The starting design is a helical minibinder of 85 residues, and the modelling finds no convincing way to seat it on its target, a ParB-like partition protein from Spirochaetales. All structures here are predictions, and every binding outcome is computed from their interfaces rather than measured.

Target sequence: MSKKALGRGIEALIHQADDSLELPEELKGDVSSLPLRKIRTNPDQPRKHFDEEALRELADSIRNQGVIQPIIVDEESEHGLHTIVAGERRFRAARLAGLNEIPVIIRAFSEEDKLEISLVENVQREDLNPIEEAQAYRHLMEAMNLSQDAVAKKVGKKRSTVANSLRLLKLPEDVQDSLVKGELTAGHARAILSVLNPADQRILYGRILQHGLSVRETEDQASALNKGMRATEQKEEKNPANRAPELRSIEQKFLDALGTKVTIRGSLKKGKIEIAYYSMDDLERLFDIISNRDTLF

Starting binder: SLEELLEEFIEAGEKKIEKREEFGDEDDEELDEASGDLSFAVFRLMDIIDDIEDEDEKEYLKKEFYQAASGSKEELQEFIDELKQ

Predicted starting complex, target first:
């Protein structure tokens, strides 16, 4: 059996999503039976949460019909046990149903194959937020030395879906946290990333939170920022009576250092510094920068 | 190659224009996908543009592609038409 044929077989098993699909034809001849006592769960990738009600329903079905679709296990270890590679739900339901034996397919898996299966299953969890999903793609790419295109094929996604997800990791950490909290959508994040200048990305992020911009409105403002219209809008909003050139230079240095809009009211000798913030997290970030703290107080 | 990357940019741009006309301001999976494909094409083009020795030309081209990709439907179409010349 070639590596590519085995790889396609593994992907098909992973994509079966717990048991409703027919076994791929190339695996049908390899089904045997094992006592449940000779099978153990995968200690390196335990699924920590199973829906108890769904598991009991599966167990009831198994009591009536048996396990029709075999689970996939590794070859016998030095301790006489076979580790589950796929089908842990069926194994748990079969044990709950009181079966003594279960149909299995025994395959030799390299450590690389086991790692791949583990990583792909983690990516396919339904409870991942957009940032966790992106991190899982990156981890799979790095661990398996795969291109974005190859990762997309292995997880059953479009190349653009994977590429867009990975771009989220280039966002500043507080913007990523806002995505996790649902304060902005992936569409908003995409628009922020379309802005060439990082300082303008910060301005756009603040506007989204403060004004509740739609994705379309965010894209329009991103376009304006790429054309340099930030200076025009800031000039209209920030038109202090004292416009000494040194004050504007200092305002820009504050903007670059703090990542947010700063307006100086007054003169070089005395005045007020207004620092814009657009969320509690933004205010805490500013405090940390000013206080030079490693942790929150 | 450059020609292949430009064709990908044009194709993704034309798809984004089509979907923007179809869906307007609404969030839509196909519009988001088209926008992502366009952004991906821009990023791949930047790898080639970064190899340009003339810093003024390099900066000019980067701005042109970013502004077109983030611009209005009309601005993107105009840029695509220029590329096809």
């Amino acid at each position: 059996m070639s590596k590519k044929a085995l790889g396609r077989g593994i992907e098909a098993l992973i994509h079966q999503a717990d048991d409703s699909l027919e076994l791929p034809e190339e695996l049908k001849g390899d089904v045997s039976s094992l006592p449940l006592r000779k099978i153990r769960t995968n200690p390196d990738q335990p699924r920590k949460h199973f829906d108890e009600e769904a598991l009991r329903e599966l167990a009831d079905s198994i009591r009536n019909q048996g396990v029709i679709q075999p689970i996939i296990v590794d070859e016998e270890s030095e301790h006489g046990l076979h580790t589950i590679v796929a089908g842990e739900r069926r194994f748990r339901a079969a044990r709950l149903a009181g079966l003594n034996e279960i149909p299995v397919i025994i395959r030799a898996f390299s450590e690389e194959d086991k790692l791949e299966i583990s990583l792909v299953e983690n990516v396919q969890r339904e409870d991942l937020n957009p940032i966790e999903e992106a991190q899982a793609y990156r981890h799979l790419m790095e661990a398996m030395n795969l291109s974005q295109d190859a990762v997309a094929k292995k997880v059953g996604k479009k190349r653009s879906t994977v590429a867009n997800s990975l771009r989220l990791l280039k966002l500043p950490e507080d913007v990523q946290d806002s995505l996790v909290k649902g304060e902005l959508t992936a569409g908003h994040a995409r628009a922020i990333l379309s802005v060439l200048n990082p300082a303008d990305q910060r301005i756009l992020y603040g506007r989204i939170l403060q004004h509740g911009l739609s994705v379309r409105e965010t894209e329009d403002q991103a376009s304006a920022l790429n054309k340099g219209m930030r200076a025009t809008e800031q000039k209209e909003e920030k038109n202090p009576a004292n416009r000494a050139p040194e004050l504007r230079s200092i305002e820009q240095k504050f903007l670059d250092a703090l990542g947010t809009k700063v307006t100086i009211r007054g003169s070089l000798k005395k005045g007020k510094i207004e620092i814009a913030y657009y969320s509690m997290d933004d205010l805490e970030r500013l405090f940390d920068i000013i206080s030079n703290r490693d942790t929150l107080f | 190659s450059l020609e292949e990357l430009l064709e990908e940019f044009i194709e993704a741009g034309e798809k984004k224009i089509e979907k923007r006309e179809e869906f307007g301001d609404e969030d839509d999976e196909e519009l988001d996908e088209a926008s992502g494909d366009l952004s991906f094409a821009v990023f791949r083009l930047m790898d080639i543009i970064d190899d340009i020795e003339d810093e003024d030309e390099k900066e000019y081209l980067k701005k042109e592609f970013y502004q077109a990709a983030s611009g209005s439907k009309e601005e993107l179409q105009e840029f695509i038409d220029e590329l096809k010349q």

Each round alters the template, meaning the best design so far.

## Round 1: Phe40→Tyr

Binder Phe40 sits in helix 2, with no reliable contacts to describe. Is predicted binding stronger or weaker with Phe40→Tyr?

Result: Much stronger, and this variant becomes the template. The binder now has a defined position, with Tyr40 lying against target Arg159, Ser160 and Ala163. The added hydroxyl may suit this partly polar patch, although no specific hydrogen bond accounts for the gain.

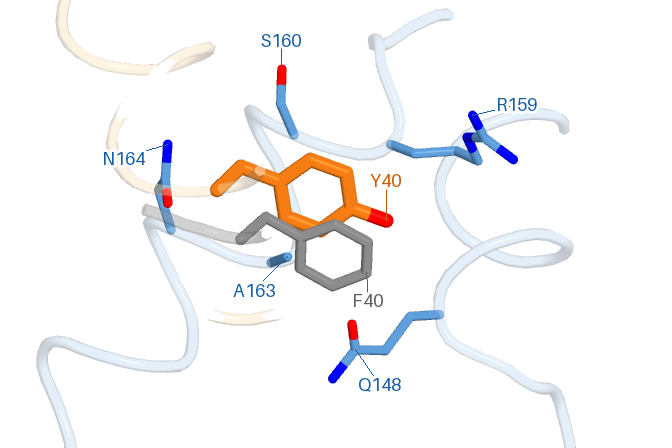
Phe40→Tyr beside target Arg159, Ser160 and Ala163, with the old side chain gray, the new one orange and target residues blue. The close-ups each come from a single predicted structure, whose polar contacts are dashed; the text counts only contacts that most of the models share.

## Round 2: Lys16→Gly/Tyr66→Pro

In binder helix 1, Lys16 forms a salt bridge with target Glu219; in helix 3, Tyr66 rests against target Ser194 and Leu196. What happens to affinity with Lys16→Gly/Tyr66→Pro?

Result: Predicted affinity falls sharply, so the template stays. The binder can no longer be placed reliably. Both substitutions remove a contacting side chain, and both glycine and proline tend to destabilize helices, so either or both could be responsible.

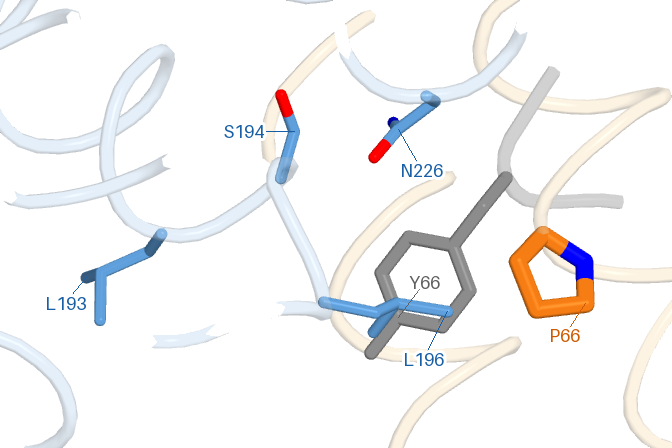
Tyr66→Pro with target Leu193, Ser194, Leu196 and Asn226.

## Round 3: Tyr40→Lys

Binder Tyr40 covers target Arg159, Ser160 and Ala163. Does Tyr40→Lys make the binder stick better?

Result: No, predicted binding is far worse, and Tyr40 is kept. Again no dependable arrangement emerges. Lysine gives up the ring and would bring a positive charge near target Arg159. Since phenylalanine also fares poorly, the site seems to favor ring and hydroxyl together.

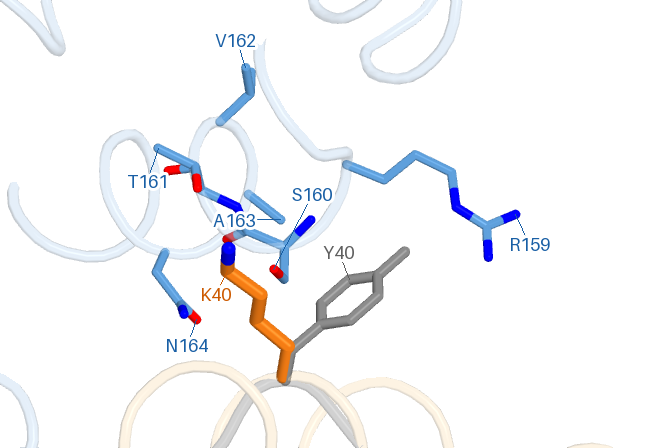
Tyr40→Lys laid onto the earlier design's pose, near target Arg159, Ser160 and Ala163.

## Round 4: Ser39→Phe

Ser39, in binder helix 2, hydrogen-bonds to target Arg167. Which direction does binding move with Ser39→Phe?

Result: Upward in the prediction, and the substitution is carried forward. Phe39 leans on target Arg190 and Ser194. Elsewhere, binder Ser35 gains a hydrogen bond to target Glu219, while binder Lys63 and Ser70 meet target Leu196 and Glu219, respectively. The ring probably fills space that serine leaves open, outweighing the lost hydrogen bond.

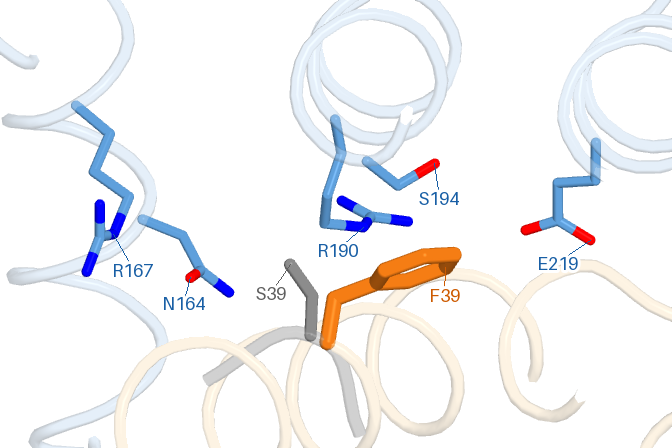
Ser39→Phe with target Asn164, Arg167, Arg190 and Ser194.

## Round 5: Phe43→Gln/Lys63→Arg

Binder Phe43, in helix 2, touches target Arg167 and Leu193; binder Lys63, in helix 3, touches target Leu196. Would you expect Phe43→Gln/Lys63→Arg to help the binder engage?

Result: Yes, it is predicted to help, and both substitutions enter the template. Gln43 lies against target Arg167 and hydrogen-bonds to it. Arg63 keeps the Leu196 contact and reaches target Asn226, hydrogen-bonding to its backbone. Binder Phe39 trades target Ser194 for Asn164, Arg167 and Leu193, and binder Ser35 loses its bond to Glu219. The new hydrogen bonds and reseated ring plausibly contribute, but neither substitution can be credited alone.

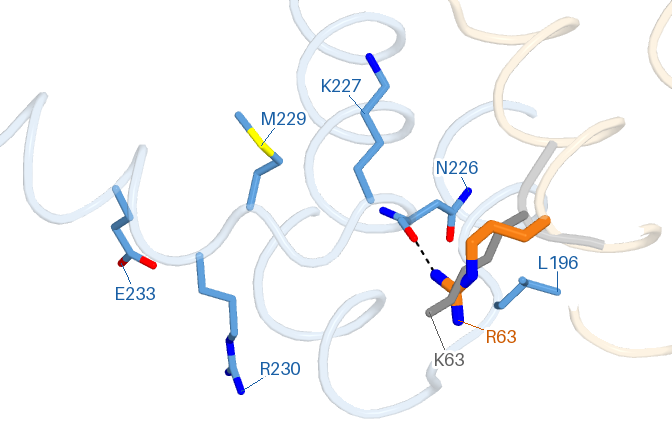
Lys63→Arg with target Leu196, Asn226 and Lys227.

## Round 6: Met46→Ala

Met46, in binder helix 2, has no consistent contact with the target. How would you describe the impact of Met46→Ala?

Result: Negative, by the prediction, so Met46 stays. Alanine has no regular partner either, but contacts shift elsewhere. Binder Asp27, Leu31 and Asp32 engage target Arg216, while Asp25 stops resting against it. The salt bridge from binder Lys16 to target Glu219 disappears, as does the backbone hydrogen bond from binder Asp32 to target Arg190. Methionine may brace the binder's helices, though its own contacts offer no explanation.

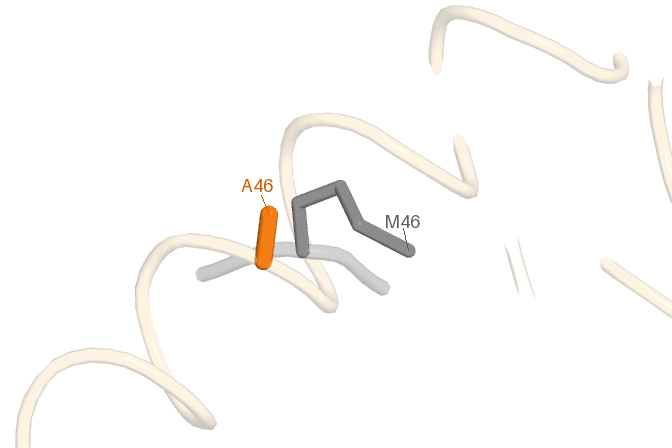
Met46→Ala, with no target residue close enough to draw.

## Round 7: Asp32→Glu

Asp32, in binder helix 2, holds target Arg190 through a salt bridge and a hydrogen bond from its own backbone. Is binding stronger or weaker with Asp32→Glu?

Result: Neither; predicted binding is about equal, and the template stands. Glu32 keeps the salt bridge without the backbone bond, suggesting there is room for a longer acid.

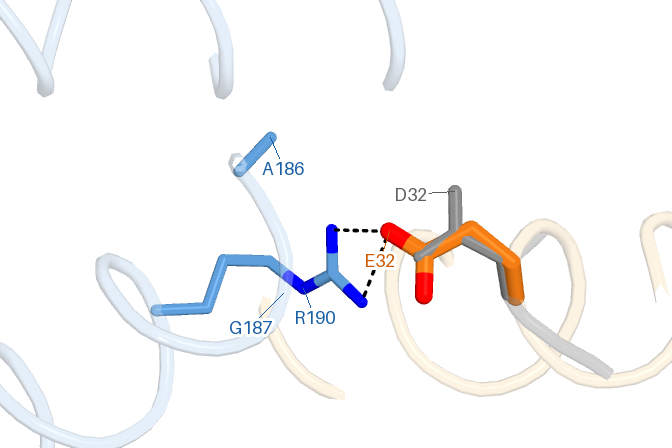
Asp32→Glu with target Ala186, Gly187 and Arg190.

## Round 8: Phe23→Tyr

Binder Phe23, in helix 1, has no lasting partner on the target. What happens to affinity when Phe23→Tyr is introduced?

Result: Computed affinity holds steady, and Phe23 remains. Tyr23 also stays out of the interface, so the hydroxyl that matters at position 40 probably has nothing to engage here.

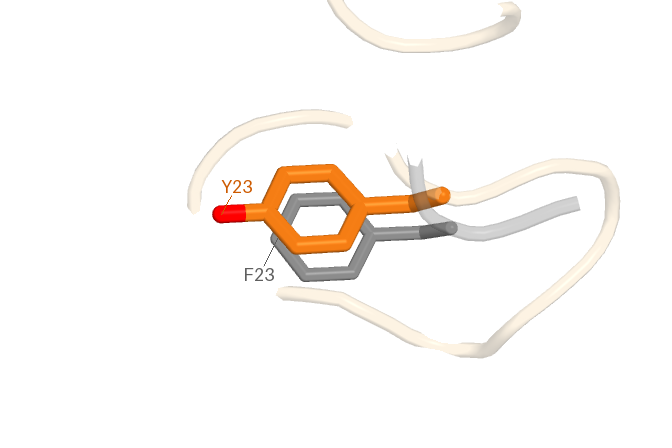
Phe23→Tyr, with no target residue within drawing range.

## Round 9: Leu2→Tyr

Leu2 lies at the start of binder helix 1, without persistent target contact. In your view, does Leu2→Tyr improve the binder's grip?

Result: No, modelled binding stays roughly where it was, and the template is unchanged. Tyr2 finds no partner either, which likely explains why the extra bulk matters little.

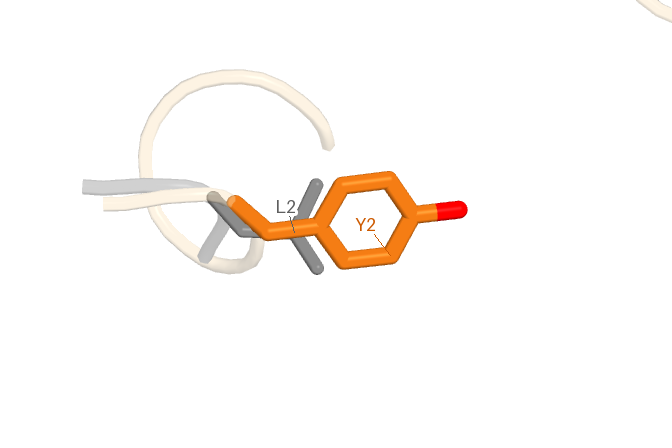
Leu2→Tyr, with the old binder laid onto the new pose and no target residue near enough to show.

## Round 10: Ile48→Val

Ile48, in binder helix 2, makes no sustained contact with the target. Which way does binding move with Ile48→Val?

Result: Nowhere; the prediction stays flat, and Ile48 is retained. Val48 is likewise uninvolved. Binder Gln67 gains a hydrogen bond to the backbone of target Asn226, while binder Glu33 no longer nestles against target Lys158. These shifts may be minor or may cancel.

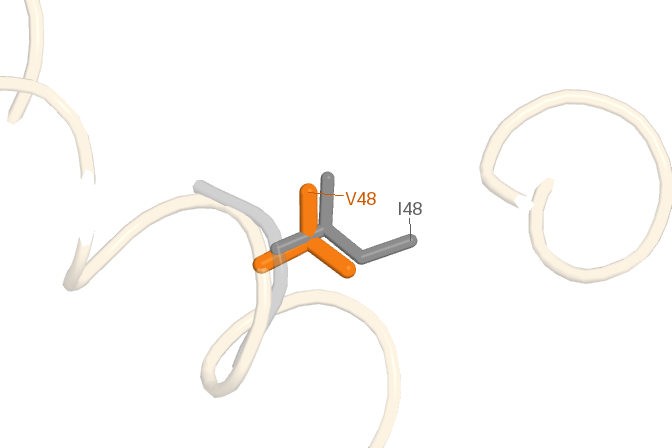
Ile48→Val, with no target residue close enough to appear.

## Round 11: Asp32→Asn

Binder Asp32 still offers target Arg190 both its charge and a backbone hydrogen bond. Would you expect Asp32→Asn to help engagement?

Result: No, predicted engagement seems unaffected, so Asp32 stays. Asn32 preserves the backbone bond and replaces the salt bridge with a hydrogen bond. Taken with the glutamate variant, this suggests that a polar partner for Arg190 suffices, charged or not.

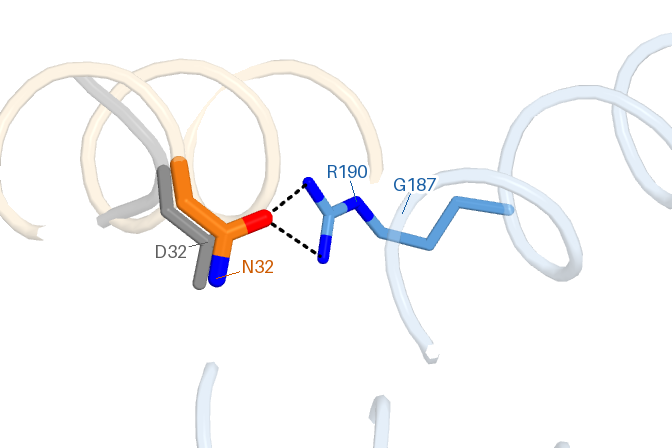
Asp32→Asn near target Gly187 and Arg190, with the old binder laid onto the new pose.

## Round 12: Glu33→Gln/Gln43→His

In binder helix 2, Glu33 lies against target Lys158 in a salt bridge, and Gln43 touches and hydrogen-bonds to target Arg167. How would you describe the impact of Glu33→Gln/Gln43→His?

Result: Negligible, as modelled, and neither is adopted. Gln33 only grazes target Lys158, Ser160 and Thr161, while His43 rests on Arg167 without the hydrogen bond. The lost polar links appear dispensable, though the pairing could mask opposing effects.

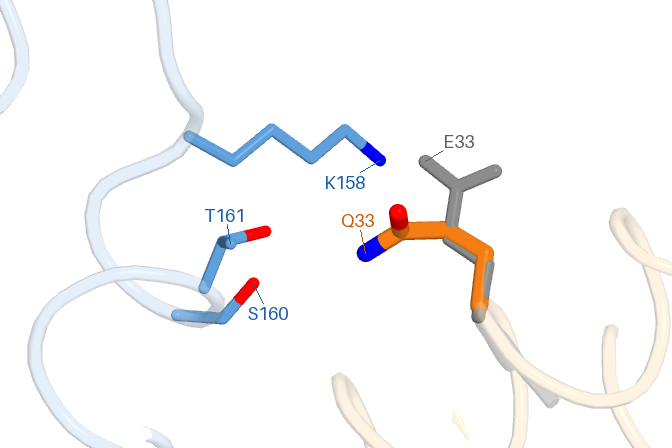
Glu33→Gln with target Lys158, Ser160 and Thr161.

## Round 13: Gln43→Glu

Binder Gln43 presents a neutral, hydrogen-bonding amide to target Arg167. Pick the word for binding with Gln43→Glu: stronger or weaker?

Result: Neither; the predictions are about equal, and Gln43 remains. Glu43 stays against Arg167 and forms a salt bridge, while binder Glu33 loses its close fit with target Lys158. The new attraction may only repay the cost of taking a charge away from water.

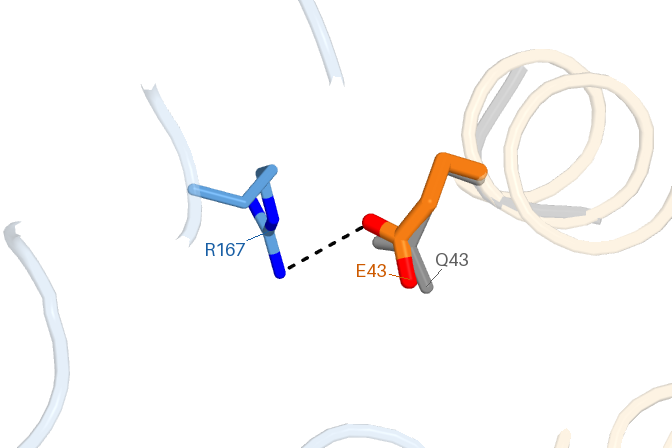
Gln43→Glu beside target Arg167.

## Round 14: Phe39→Asp/Glu75→Lys

Binder Phe39 nestles among target Asn164, Arg167, Arg190 and Leu193. Glu75, in binder helix 4, forms a salt bridge with target Lys227. What happens to affinity with Phe39→Asp/Glu75→Lys?

Result: Predicted affinity falls, and the template is kept. Asp39 touches target Arg190 and forms a salt bridge with it, but binder Asp32 loses its own bridge there. Lys75 puts a positive charge beside target Lys227. Binder Gln43 loses its hydrogen bond to target Arg167, and binder Asp25 its snug contact with Arg216, while binder Asp27 and Leu31 pick up target Val215 and Arg216, respectively. The missing ring, charge repulsion or both could explain the decline.

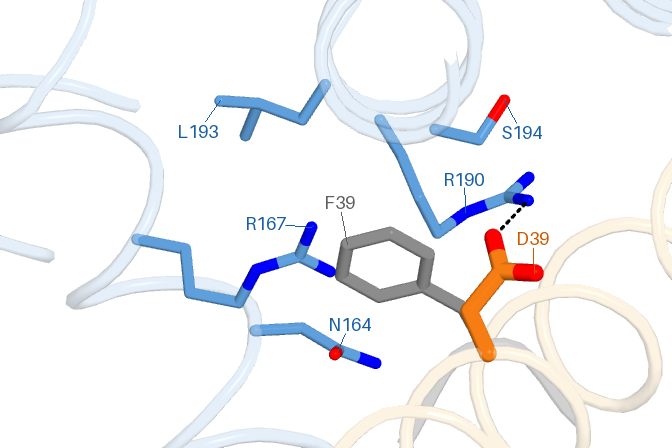
Phe39→Asp with target Asn164, Arg167, Arg190 and Leu193.

## What this target wants

The best design overall comes from round 5 and carries Ser39→Phe/Phe40→Tyr/Phe43→Gln/Lys63→Arg. Its interface is confidently modelled, and its predicted binding far exceeds that of the start.

Final binder: SLEELLEEFIEAGEKKIEKREEFGDEDDEELDEASGDLFYAVQRLMDIIDDIEDEDEKEYLKREFYQAASGSKEELQEFIDELKQ

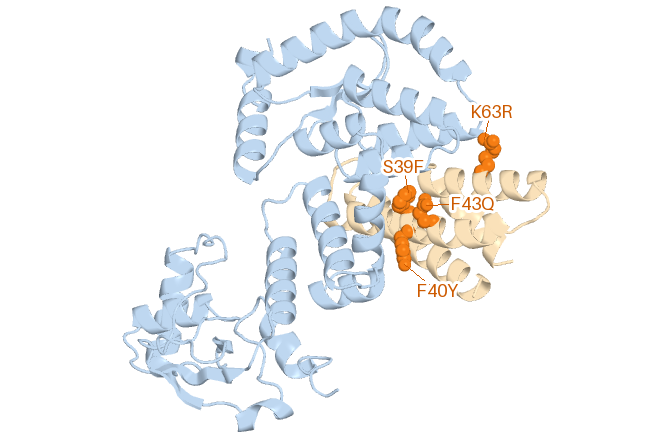
The final complex, with the target pale blue, the binder pale orange and side chains that differ from the start as orange spheres.

The predictions favor aromatic side chains in binder helix 2: above all tyrosine at 40, against target Arg159, Ser160 and Ala163, and then phenylalanine at 39, among target Asn164, Arg167, Arg190 and Leu193. Nearby polar positions facing the target's arginines are more forgiving: aspartate, glutamate or asparagine serves at 32, and glutamine or glutamate, probably also histidine, at 43.

On evidence from paired substitutions only, the predictions also favor binder Arg63 and Tyr66 around target Leu196, a positive residue at 16 facing target Glu219, and an acid at 75 facing target Lys227. They favor keeping Met46 over alanine, despite its lack of direct contact.

They argue against lysine or phenylalanine at 40, glycine at 16 combined with proline at 66, and aspartate at 39 combined with lysine at 75. The substitutions tried at 2, 23 and 48 leave predicted binding essentially unchanged.